# An antibody interface with a DUF3297 protein

The starting design was an antibody Fv with its CDR-H3 loop resting against a DUF3297 family protein from Brevundimonas. All structures and binding effects here are model predictions, and experiments might show otherwise.

Target: MTDTLPDRLSVDPDSPFHDAEVLTRDIGVRFKGEEKTNVEEYCVSEGWVRLAVGKRVDRRGKALTVKLQGPVEPYFKQA

Starting design: VH: EVQLQQSGAELVRAGSSVKMSCKASGYTFSNKEINWVKQRPGQGLEWIGYIYADNGDTKYNEKFKGKTTLTVDKSSSTAYMQLRSLTSEDSAVYFCARLPWFSPLSLLQYWGQGTTLTVSS VL: DISMTQGTSSLSARLGDRVTISCRASQDVINRVNWYQQKPDGTVSLLIYYSKHLLSGVPSRFSGSGSGTDYSLTISTLEQEDIATYFCQQYLYDTQTFGGGTKLEIK

The predicted pose of the binder on its target:
Amino acid sequence: MTDTLPDRLSVDPDSPFHDAEVLTRDIGVRFKGEEKTNVEEYCVSEGWVRLAVGKRVDRRGKALTVKLQGPVEPYFKQA
Amino acid sequence: EVQLQQSGAELVRAGSSVKMSCKASGYTFSNKEINWVKQRPGQGLEWIGYIYADNGDTKYNEKFKGKTTLTVDKSSSTAYMQLRSLTSEDSAVYFCARLPWFSPLSLLQYWGQGTTLTVSS
Amino acid sequence: DISMTQGTSSLSARLGDRVTISCRASQDVINRVNWYQQKPDGTVSLLIYYSKHLLSGVPSRFSGSGSGTDYSLTISTLEQEDIATYFCQQYLYDTQTFGGGTKLEIK
């Protein structure tokens, strides 16, 4: 069991950055200091998040996202 | 710990309505959807719909449109499901659940303990 | 609407047997299939997501397979605690459909 969050994490099972062990823990992401509740992927070192556009998906069932540049702080949420 | 605590068993007359609750604790309620699932005795699971706690947006299984209304109260972290015009076919256990359908950065899933509804004639 | 059909509603097997439970979708669901276990006490939990990904903490004797319209859940070596009903579920778009379930019993 890891006690640190990875630099990059994706909920997309097809991504090489998908990590089921981490994703079964309650985590949050702050972007530019604000909690973002629709993050599908983040990268701390490159400074970006991918945010879901509602519950919309493409023809392959993948979430539609927009990518935003800025400071990213993932964290484990308290129980 | 994350919990979905459902209201107690209901015995109601056919033709009436019932409203059951699902109280969430241990996570941020306003950024998650709550799903509702029906299970008749000895039968399978049937998805009713979801409500997004943040803004109250809903999606219903077409079979349950007109039968059900989903609502949320963010201040109490509680989701509600109302069933109307009850018949014996509505007798079932009803679950509320966090399902892992592409929830933002989470594979967490939690099921409530179920609310048993018995509809008498 | 996308329907999910589990052709076997009840299945008996011996401890140690290899058990396979099938699920067929009415259209290609592009691996958007979850498998759930419902214990006799009513408790429901996720086992497999995205057709073949094992959730952390689920015993490795469980596996998922399939593509297109045909999906299956396999228990390589049946154990007593695996007595349960197993449901497949599609989640291709923003609607969801469960299969009718397969009740697994030890004979």

Numbering runs sequentially along each chain. H: and L: mark the antibody's heavy and light chains, and target residues have no prefix.

H:L105 sat in a hydrophobic patch including L9, L23, I27, V39 and Y42, while H:E33 formed a salt bridge with K55. The light chain met the loops around P13 and R60.

## CDR-H3 and the surrounding rim

Design 1 changed L to Y at position H:107 and D to Y at L:94. The leucine had touched A20 and shared a backbone hydrogen bond with L23; the aspartate had grazed K55. A large loss was predicted. No reliable pose emerged to explain it.

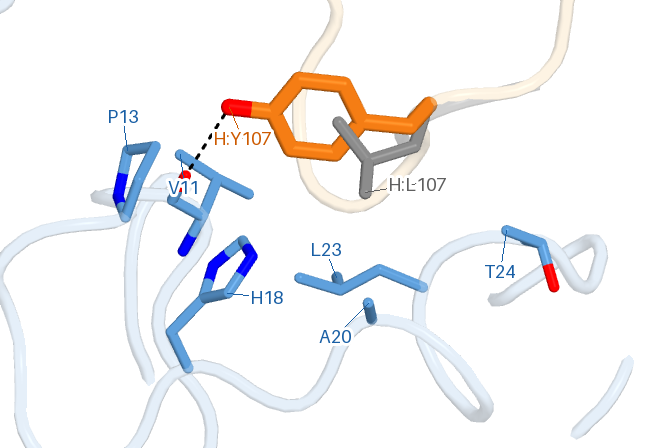
L to Y at H:107 near A20 and L23, with the old side chain gray, the new orange and target residues blue. Here and below, any dashes link polar atoms that lie close in one sampled model; the description keeps to bonds found in a majority of the models.

Design 2 changed E to I at H:33, the partner of K55, and F to Y at H:102, which had brushed E40 and G61. The pair was predicted to be damaging. Its placement was uncertain, though removing the salt bridge may have contributed.

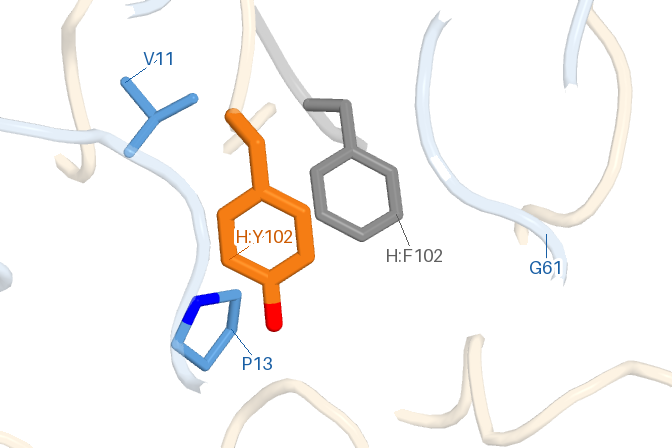
F to Y at H:102, with V11, P13 and G61.

Design 3 changed I to D at L:30, which had lain against R60, and H to L at L:53, against P13. The result was a predicted loss. Aspartate formed a salt bridge with R60, but leucine scarcely reached P13. An exposed ion pair may not have repaid the lost packing.

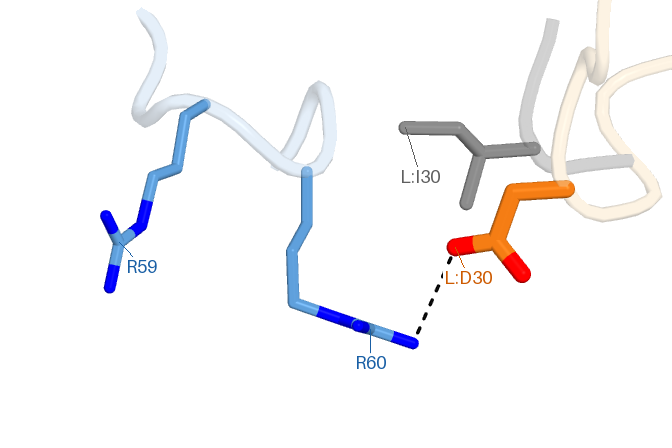
I to D at L:30, beside R59 and R60.

Design 4 combined Y to F at H:27, N to V at H:31 and L to F at H:105. The originals had respectively grazed D26, touched T37 and filled the hydrophobic patch. These mutations were predicted to be damaging, with no dependable pose to show why.

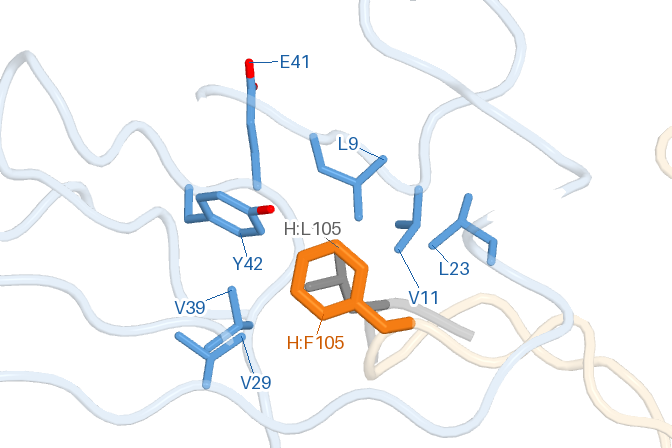
L to F at H:105, among L9, L23, V39 and Y42.

Design 5 changed L to I at H:107, against A20 and L23, and Y to L at L:50, which had touched P13 and hydrogen-bonded to D14. The predicted loss was large. The pose was unresolved, but leucine lacks the hydroxyl for that bond.

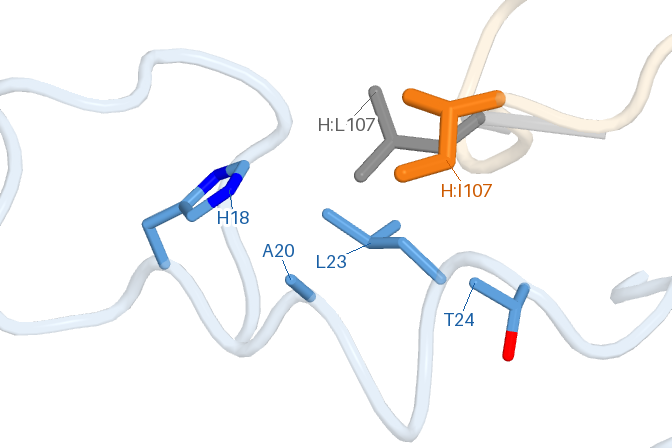
L to I at H:107, near A20, L23 and T24.

Design 6 changed E to R at H:33, Y to L at H:50 and I to T at L:30. The originals had paired with K55, grazed K55 and touched R60. A loss was predicted. The antibody shifted, both heavy-chain positions lost contact, and threonine hardly met R60. Arginine may have been repelled by K55.

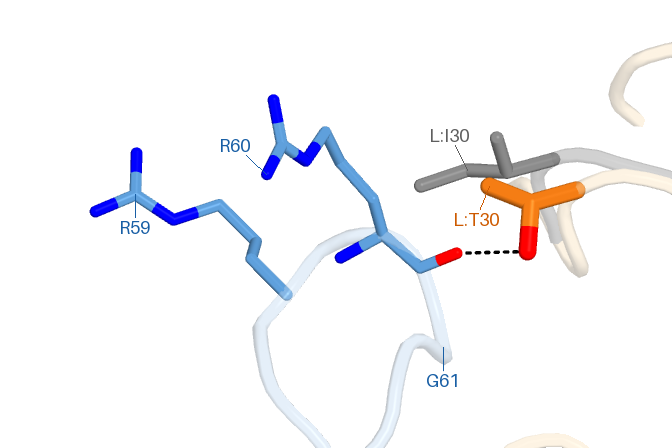
I to T at L:30, beside R59, R60 and G61.

## The loops around R60 and P13

Design 7, still built on the starting design, changed Y to Q at H:52 and R to N at L:32. The tyrosine had skimmed T37 and K55; the arginine had hydrogen-bonded to the R60 and G61 backbone, close to K62. The pair was predicted to be advantageous and became the incumbent, the best design so far. Glutamine lay against K55, and asparagine kept the R60 bond. Either better packing or relief of repulsion from K62 could have helped.

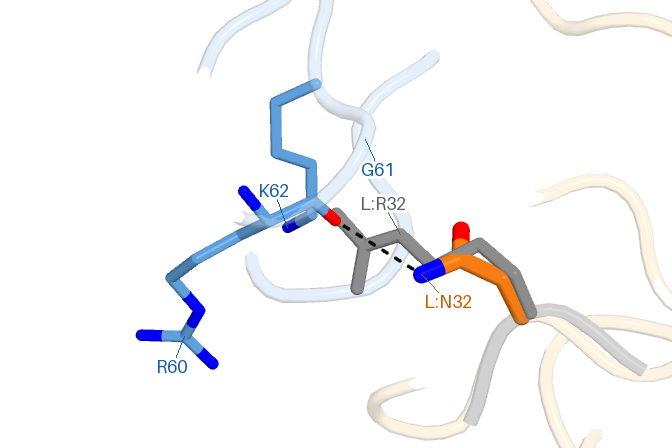
R to N at L:32, with R60, G61 and K62.

Design 8 changed N to S at L:32, bonded to R60, and H to I at L:53, against P13. This brought a predicted loss. Serine made no lasting contact, perhaps being too short, and packing around P13 thinned.

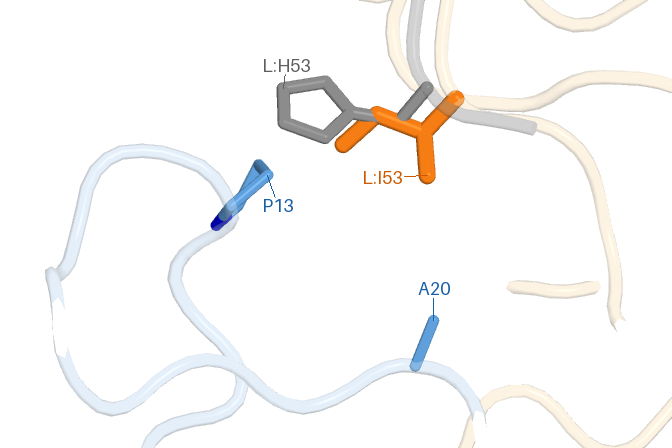
H to I at L:53, near P13 and A20.

## The hydrophobic patch and neighboring helix

Design 9 changed N to S at H:31, against T37, and L to R at H:105, in the hydrophobic patch. A large gain was predicted, and both mutations were carried forward. The pose shifted: serine hydrogen-bonded to T37 and the N38 backbone, while arginine met V57 and bonded to the G61 backbone. H:F102 now filled the patch. The gain probably reflected this whole rearrangement, which kept the patch covered without burying a charge there.

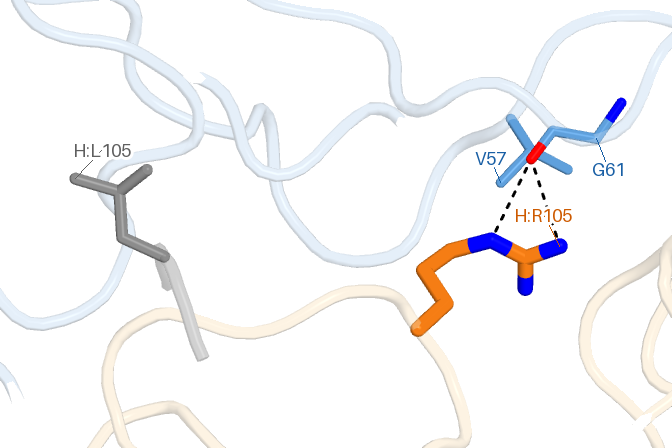
L to R at H:105 near V57 and G61, with the old binder overlaid on the new pose.

Design 10 changed K to T at H:32, which had grazed T37 and E40, and Y to W at L:49, which had touched A20 and hydrogen-bonded to H18. It was predicted to be strongly damaging. Tryptophan reached along the helix to L23 and T24 but lacked the H18 bond, suggesting that extra surface could not replace a well-placed hydroxyl.

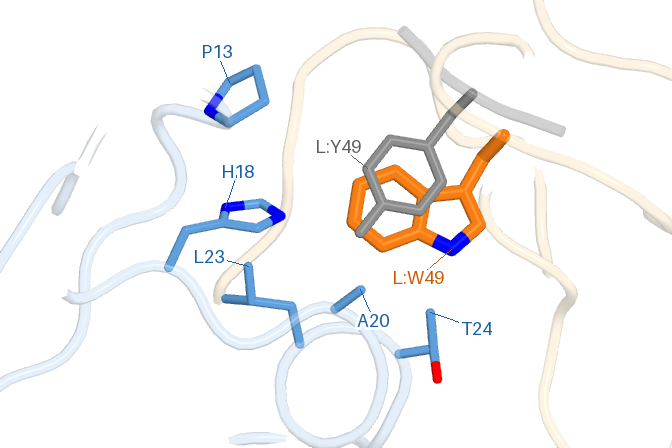
Y to W at L:49, with H18, A20, L23 and T24.

Design 11 changed F to P at H:102, in the patch; S to E at H:103, lightly touching V11; and S to H at L:56, against E21 and T24. A large predicted loss followed. In a shifted pose, glutamate paired with K55 and histidine retained E21, but proline lay outside the patch, probably a costly departure.

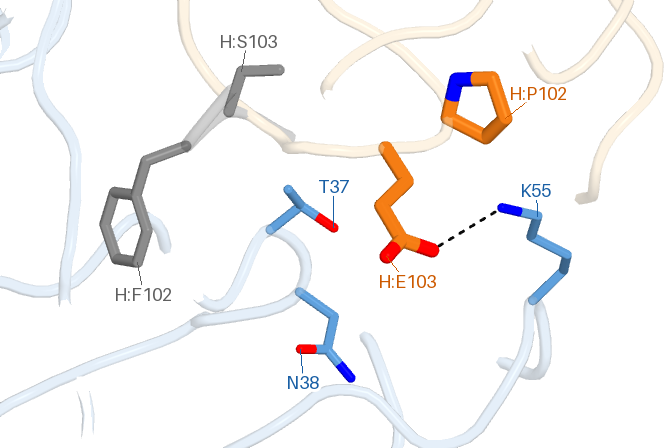
F to P at H:102 and S to E at H:103 near N38 and K55, with the old binder overlaid on the new pose.

Design 12 changed F to Y at H:102, the patch's occupant, and L to H at L:92, which had skimmed V57 and R59 through G61. The pair was predicted to be very damaging. The antibody moved, leaving tyrosine just brushing K55 and histidine V57. The nonpolar patch may have disfavored burying a hydroxyl.

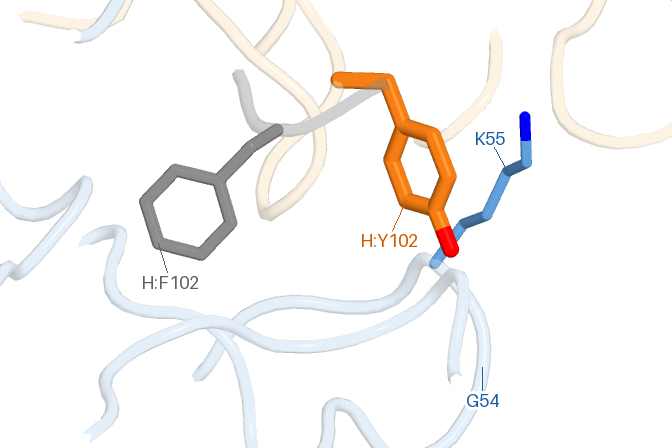
F to Y at H:102 near G54 and K55, with the old binder overlaid on the new pose.

Design 13 combined F to L at H:29, which had no stable target contact; F to M at H:102, in the patch; and I to L at L:30, against R60. A predicted gain made this the incumbent. H:L29 stayed off the target, methionine occupied the patch, and L:L30 reached G61 as well as R60. H:Y27 and H:W101 gained contacts with D26. Flexible methionine may have let the loop settle, although no mutation was tested alone.

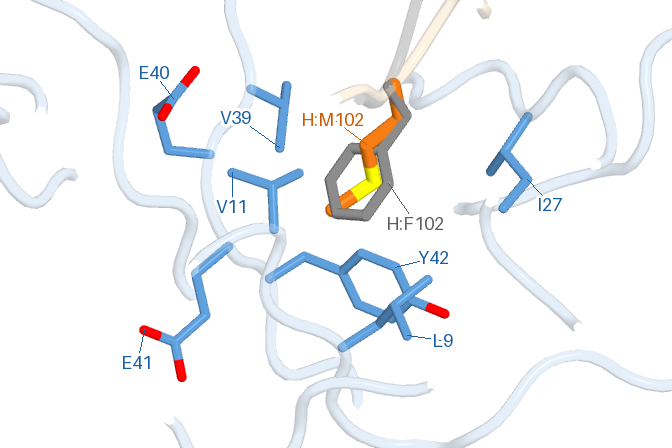
F to M at H:102, among L9, V11, I27, V39 and Y42.

## The charged edges

Design 14 changed K to D at H:32, L to V at H:99 and W to G at H:101. Lysine had paired with E40, leucine had grazed D26, and tryptophan had rested on D26 and K77. The combination was predicted to be damaging. Aspartate paired with K77, valine lost contact, and glycine made backbone bonds with N38 and V39. These bonds apparently did not offset losing the ring and the E40 pairing.

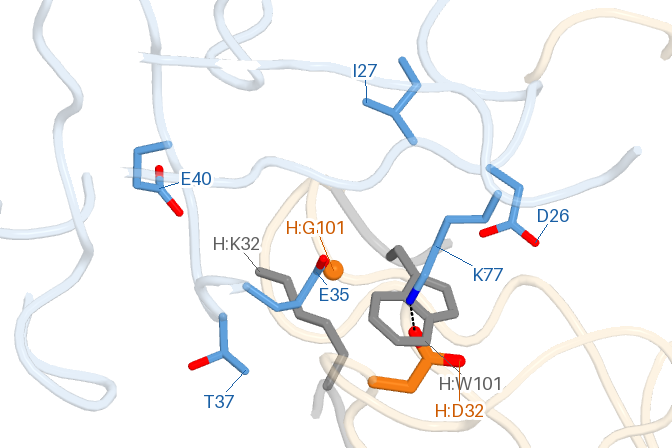
W to G at H:101 and K to D at H:32, with D26, E40 and K77.

Design 15 changed L to I at H:99, near D26; L to I at L:30, against R60 and G61; and Y to K at L:50, on P13 and bonded to D14. The prediction was a large loss. The isoleucines lost D26 and G61 respectively. Lysine kept P13 and paired with D14 but approached K62, where repulsion may have undercut the salt bridge.

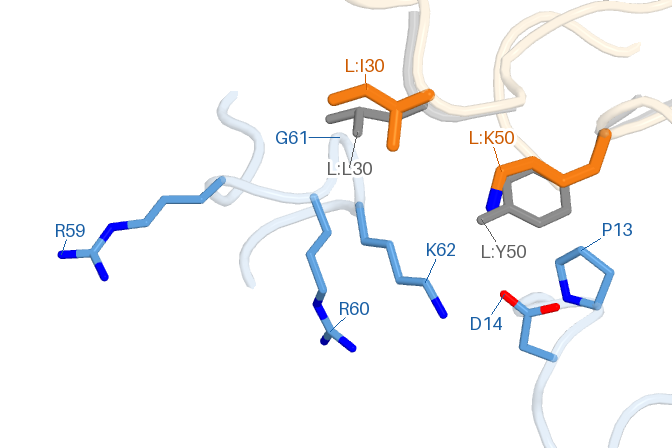
Y to K at L:50 and L to I at L:30, with D14, R60 and K62.

Design 16 changed R to G at H:105, bonded to the G61 backbone, and Y to F at L:93, against V57. It was predicted to be severely damaging. Phenylalanine retained V57, whereas glycine lost contact, making the missing bond or a looser loop the likelier cause.

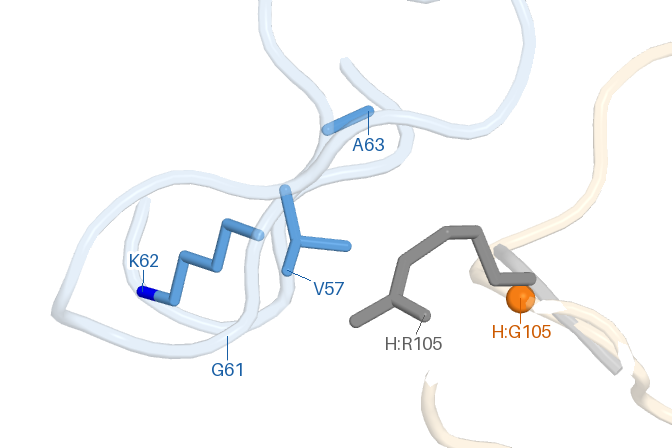
R to G at H:105, near V57, G61 and K62.

Design 17 changed S to T at H:103, which had brushed V11 and E40, and L to V at L:30, against R60 and G61. A loss was predicted. Threonine only grazed V11, and valine kept R60 but missed G61. Its shorter reach may have mattered, as may the loss of the H:Y27 bond to D26 and the H:K32 pairing with E40.

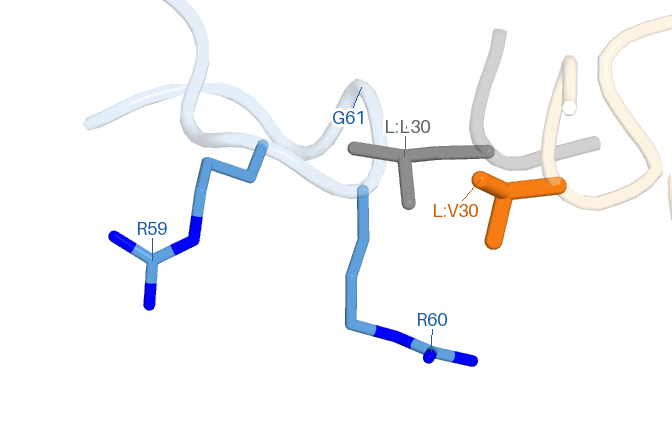
L to V at L:30, beside R59, R60 and G61.

## The whole interface

Design 13 was best overall, carrying the mutations of designs 7, 9 and 13 for a large predicted gain over the start.

Final design: VH: EVQLQQSGAELVRAGSSVKMSCKASGYTLSSKEINWVKQRPGQGLEWIGYIQADNGDTKYNEKFKGKTTLTVDKSSSTAYMQLRSLTSEDSAVYFCARLPWMSPRSLLQYWGQGTTLTVSS VL: DISMTQGTSSLSARLGDRVTISCRASQDVLNNVNWYQQKPDGTVSLLIYYSKHLLSGVPSRFSGSGSGTDYSLTISTLEQEDIATYFCQQYLYDTQTFGGGTKLEIK

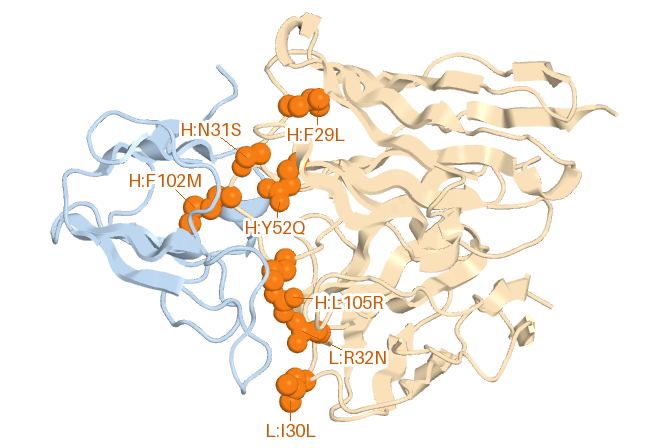
The final complex, with the target pale blue, the binder pale orange and mutated side chains as orange spheres.

The predictions favored a nonpolar side chain in the patch formed by L9, V11, L23, I27, V39 and Y42, supplied in the best design by methionine at H:102. Around it they favored a large ring at H:101, a small hydrogen-bonding residue at H:31, and complementary charges: H:K32 with E40, H:E33 with K55 and H:R98 with D26. Along the R60 loop, the preferred combination was arginine at H:105, leucine at L:30 and neutral asparagine at L:32. Around P13, it was histidine at L:53 and tyrosines at L:49 and L:50, bonding to H18 and D14.

The predictions argued against proline or tyrosine at H:102, glycine at H:101 or H:105, and positive light-chain residues near K62. Because mutations always came in groups, each preference remains an inference.